Editing a minibinder against serine acetyltransferase

The target is serine acetyltransferase from Bacillota.

Target sequence: MRLKDRIDYAKYIQSIDPAASSLLEVLLFYPVISAISSHRKAHRLYNKGYKTLARWISHRSRKKTGIEIHPGAKIGQYLFIDHGMGVVIGETAKIGDYVTIYHGVTLGGTGQQKNCLRHPQVGDNVLIGAGAILLGPISVGNGAKIGAGAVVLEDVKDHSTVVGSPALRTIRQKIKK

Starting binder: SKIETYIKKLEIAQMYARQNVARMLKMMKKSGKASKKEIKAVEKMGKQNDKNFNSYLKEAKELLAEEKALQ

All structures and effects described here were computed, and none was measured by experiment.

Step 1. The edit F53Y replaced a phenylalanine in the binder's second helix that lay against target I133 and V151. Swapped into the starting design, it was predicted to boost binding greatly, and the variant became the parent, the design on which further edits were made. Y53 kept only the V151 contact, and binder Y16 lost target G108. Tyrosine adds a polar hydroxyl to the ring, but the contacts did not explain the gain.

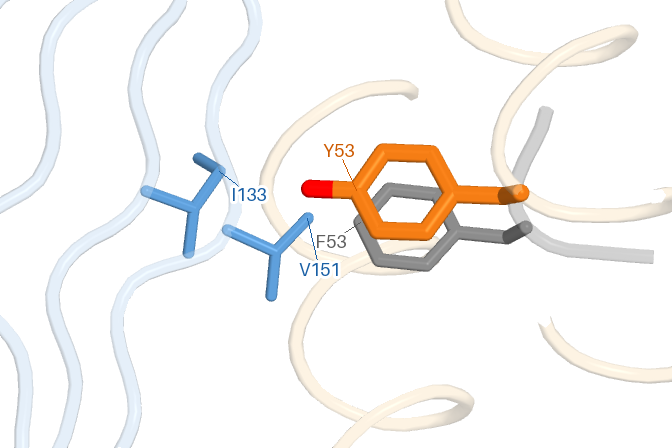
F53Y beside target I133 and V151, with the old side chain in gray, the new one in orange and target residues in blue. These views use one predicted model apiece and draw its polar contacts as dashes; the description keeps to bonds found in a majority of the models.

Step 2. K9W altered a first-helix lysine that touched target T110 and L153. The resulting binder was predicted to be about as tight as the parent, which was retained. W9 met the same two residues, and binder Y16 picked up target I133. The large ring apparently offered little beyond what lysine's hydrocarbon stem supplied.

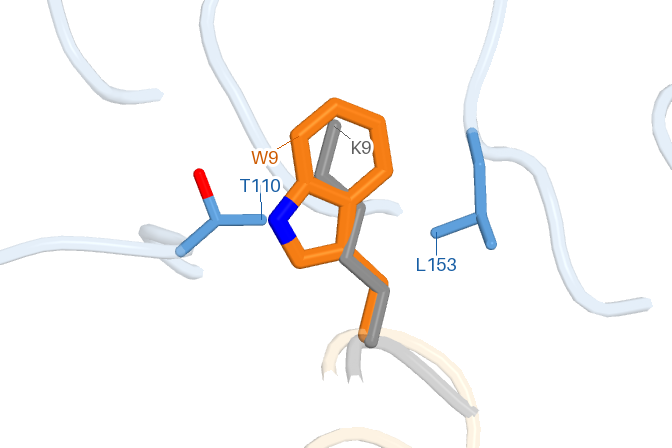
K9W with target T110 and L153.

Step 3. Y53E replaced the tyrosine resting on target V151. The variant's affinity was estimated to be lower than the parent's, and the edit was dropped. E53 still reached V151, so the cost probably came from placing a charge against a nonpolar side chain.

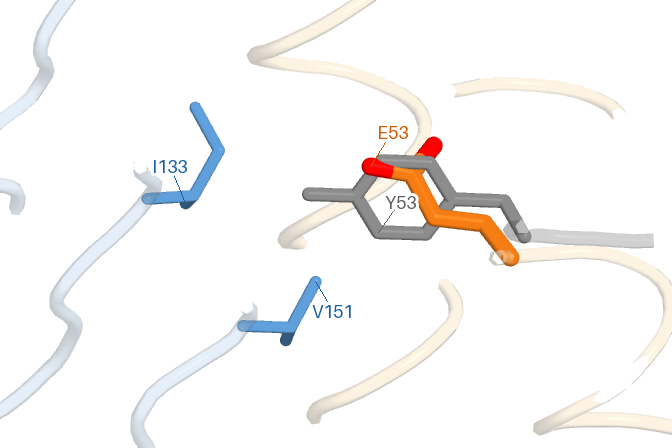
Y53E with target I133 and V151.

Step 4. N49F changed a second-helix asparagine that had no consistent contact with the target. Its predicted effect was to strengthen binding, and the variant became the parent. F49 lay over target A130, G131 and G149, while binder L10 gained target V151, Y16 gained I133 and N20 gained G104. Alanine and glycine leave the backbone exposed, probably offering a shallow surface that a flat ring could cover.

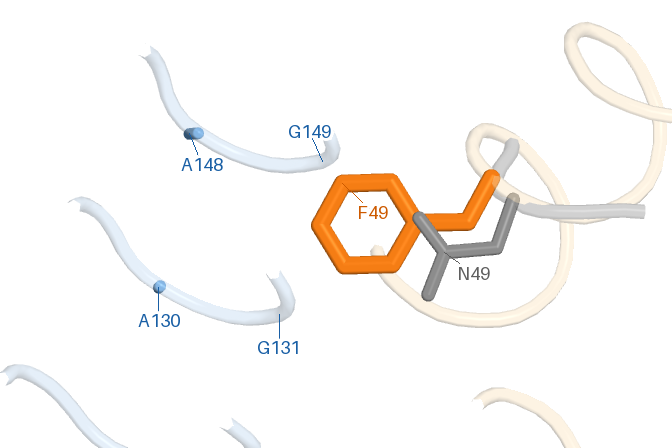
N49F with target A130, G131, A148 and G149.

Step 5. A13R, A17W and M24F were made together in the first helix. Both alanines touched target I133, and M24 touched target M85, G86 and H103. Predicted binding fell sharply, and the parent stayed. The variant could not be placed reliably on the target. Crowding near I133 was a plausible cause, although no single edit could be blamed.

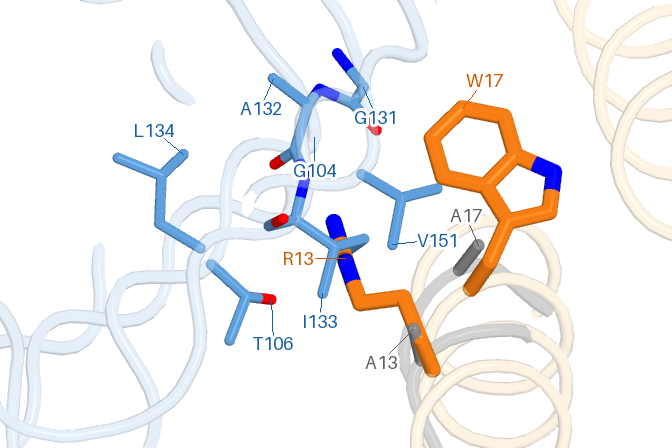
A13R and A17W, overlaid on the parent's pose, near target G131, I133 and V151.

Step 6. L10F, F49M and E59Q were combined. L10 touched target V151, F49 covered target A130, G131 and G149, and E59 met target L168 and formed a salt bridge with R172. Introduced into the parent, the edits were predicted to impair binding severely and were discarded. M49 kept only G131, and Q59 lost the salt bridge. F10 additionally reached target L153, S165 and P166, while binder Y6 lost A167 and L168 and moved its hydrogen bond from S165 to E154. Any of these changes could have contributed.

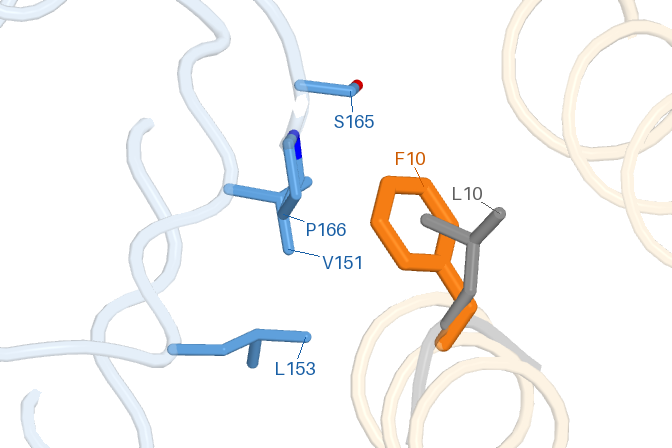
L10F with target V151, L153, S165 and P166.

Step 7. F49M, E59Y and L63Y altered the ring over the target's glycines, the glutamate paired with target R172, and a leucine touching target R172 and I175. The resulting binder was predicted to be far looser than the parent and was set aside. No dependable bound arrangement emerged. As in step 6, both the ring at 49 and the charge at 59 were removed, so their separate importance remained unknown.

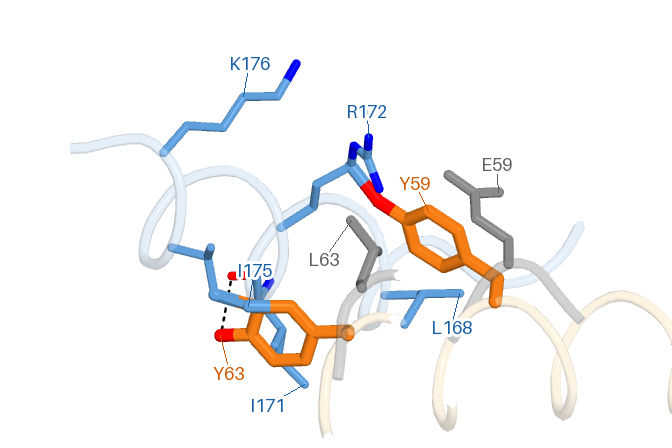
L63Y and E59Y near target L168, R172 and I175.

Step 8. I3K, Y56L and A60R came next. I3 touched target I171 and I175, Y56 spanned target V151, G164, S165 and L168, and A60 only grazed L168. The variant's affinity was estimated to be far below the parent's, so it was not kept. Its position on the target was uncertain. Losing an aromatic ring may have hurt, as may adding two positive charges near a target helix bearing R172 and K174.

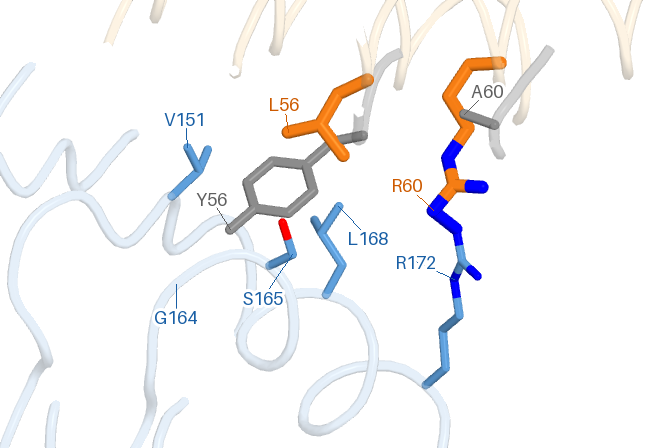
Y56L and A60R near target V151, S165, L168 and R172.

Step 9. A17I enlarged one of the alanines facing target I133. The edit was predicted to weaken binding greatly, and the parent was retained. I17 touched target G131 as well as I133, but binder Y16 lost I133 and N20 lost target G104. The branched side chain probably held the helix away from the target, depriving its neighbors of contacts.

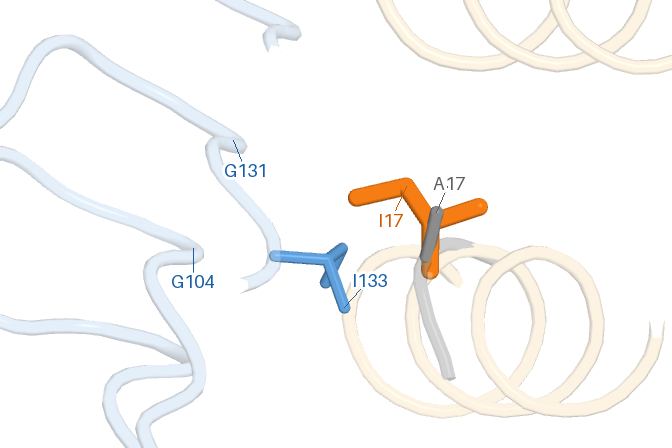
A17I with target G104, G131 and I133.

Step 10. A41S, Y56W and L57F were made in the second helix. Only Y56 had steady target contacts, with V151, G164, S165 and L168. Predicted binding went up, and all three edits passed into the new parent. W56 met the same four residues, while S41 and F57 made no lasting contact. Binder A13 gained target V151, and M24 lost target G86. The larger ring may have covered its patch better, but the gain could not be assigned to one edit.

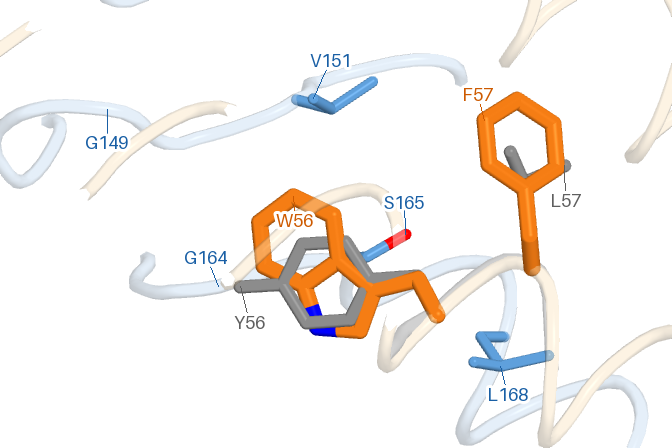
Y56W and L57F near target V151, G164, S165 and L168.

Step 11. N20H, M27A and F49L were combined. N20 hydrogen-bonded to target T106 and the backbone of G86 and G104, M27 touched target G66 and M85, and F49 covered target G131 and G149. Swapped into the parent, the edits were predicted to impair binding severely and were dropped. H20 replaced that network with a hydrogen bond to target H103, A27 only brushed M85, and L49 lost steady contact. Three patches were disturbed at once, which likely explained the size of the loss.

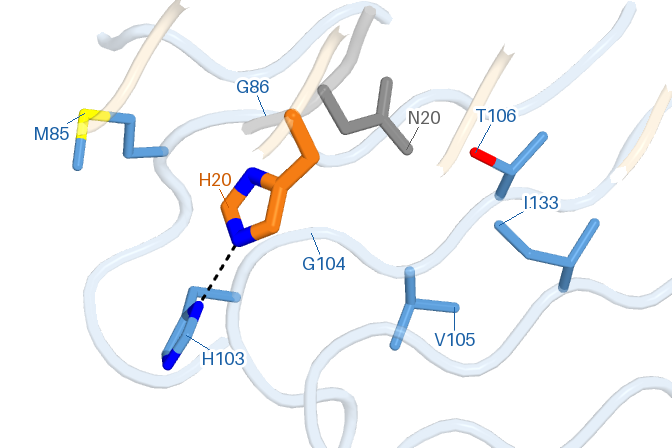
N20H with target G86, H103, G104 and T106.

Step 12. A13D replaced the alanine lying against target I133 and V151. The resulting binder was predicted to be much looser than the parent, which stayed. No reliable complex was obtained. A carboxylate between these hydrophobic residues would probably give up its surrounding water without finding a polar partner.

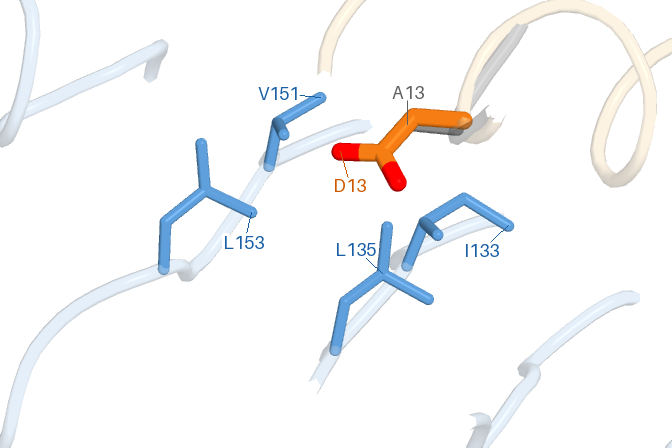
A13D, overlaid on the parent's pose, with target I133, L135, V151 and L153.

Step 13. Y6S, R23H and L63Y were made together. Y6 touched target L153, A167, L168 and I171 and hydrogen-bonded to S165. R23 sat near the like charge of target R62, and L63 touched target R172 and I175. The variant's affinity was estimated to be far lower than the parent's, and it was discarded. Its binding mode was unresolved. Losing the well-connected Y6 ring was a likely cause, though that edit was not tested alone.

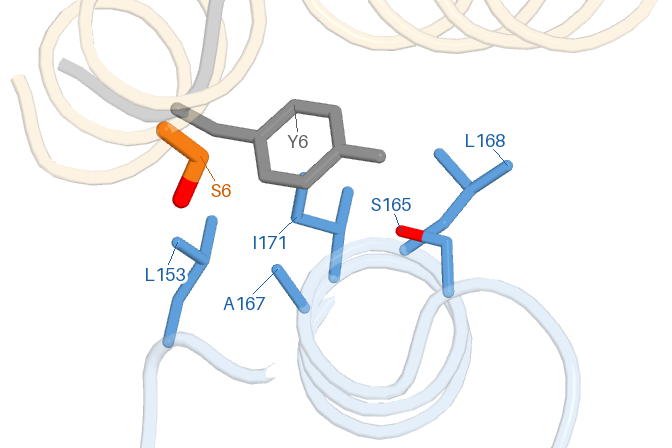
Y6S with target L153, S165, A167, L168 and I171.

Step 14. Y16R replaced a first-helix tyrosine lying on target T106, I133 and L135. It was predicted to leave binding much as it was, and the parent was kept. R16 made only glancing contact with target T106, G109 and I133. The ring's contacts therefore seemed dispensable, or were offset in a way the structure did not reveal.

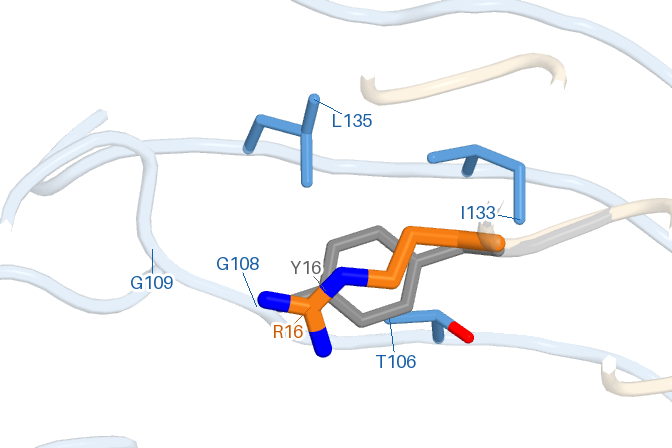
Y16R with target T106, G109, I133 and L135.

Step 15. W56L replaced the tryptophan spanning target V151, G164, S165 and L168. Predicted binding went down, and W56 was retained. L56 reached only S165, while binder A13 lost target V151 and I3 lost target I175. Leucine was probably too small to bridge a patch that tyrosine and tryptophan had both covered.

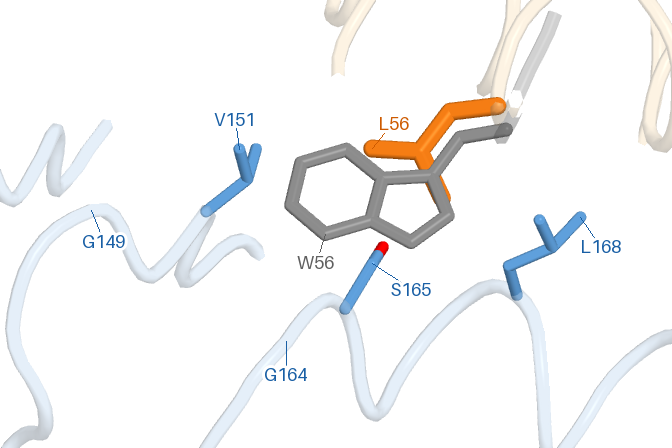
W56L with target V151, G164, S165 and L168.

Step 16. L10M changed the leucine touching target V151. Placed in the parent, it was predicted to impair binding and was not adopted. M10 added contacts with target L153 and P166, but binder Y6 again shifted toward target E154, giving up A167, L168 and its hydrogen bond to S165. The same shift had accompanied F10 in step 6, suggesting that longer side chains here displaced Y6.

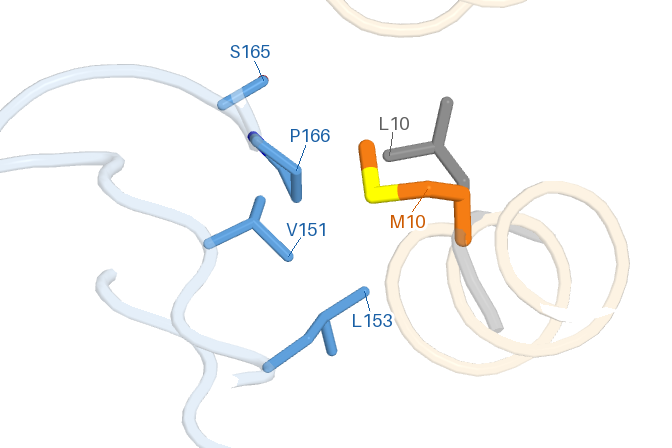
L10M with target V151, L153, S165 and P166.

Step 17. K9R replaced the lysine beside target T110 and L153. The resulting binder was predicted to be about as tight as the parent, which was kept. R9 preserved both contacts, although binder I12 lost T110. Lysine, tryptophan and arginine had fared alike, suggesting a tolerant position.

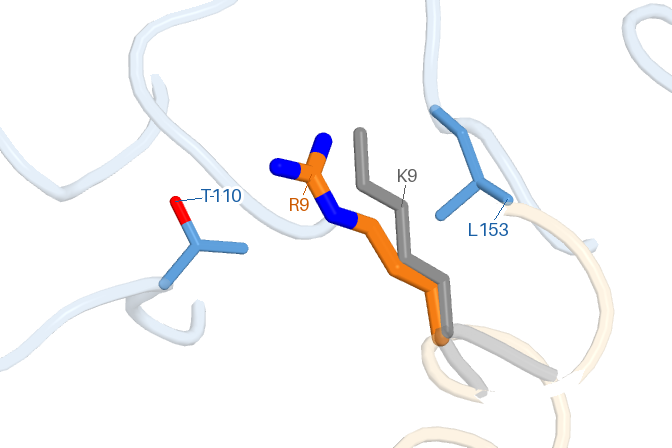
K9R with target T110 and L153.

The best design was the parent established in step 10, carrying A41S, N49F, F53Y, Y56W and L57F. It was predicted to bind far more strongly than the starting design, with a confidently modelled interface.

Final binder: SKIETYIKKLEIAQMYARQNVARMLKMMKKSGKASKKEIKSVEKMGKQFDKNYNSWFKEAKELLAEEKALQ

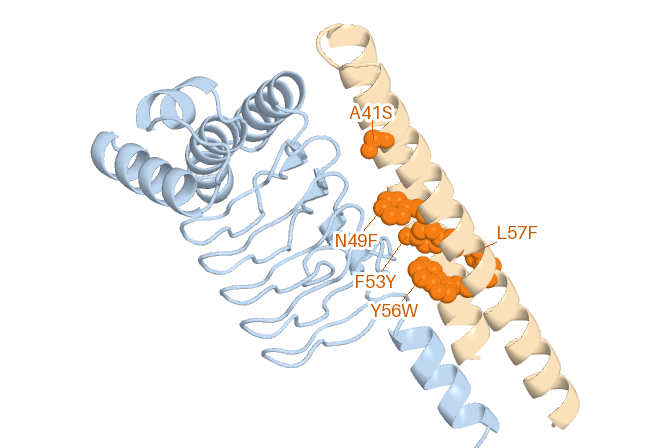
The final complex, with the target in pale blue, the binder in pale orange and side chains that differ from the start as orange spheres.

Against this target, the predictions favored three aromatic side chains on the binder's second helix: phenylalanine at 49 over target G131 and G149, tyrosine at 53 against V151, and a large ring such as tryptophan at 56 reaching from V151 to L168. On the first helix, they favored alanine at 13 and 17, facing target I133, and leucine at 10, which left Y6 seated against target S165, A167 and L168. Y6, the hydrogen bonds of N20 and the salt bridge from E59 to target R172 appeared worth keeping, although they were edited only in combinations. Binder positions 9 and 16 tolerated the replacements tried. The predictions disfavored acidic residues at 13 or 53, extra bulk at 17, longer side chains at 10 and a smaller one at 56, even when the new residue made additional contacts of its own, as it did at 10 and 17.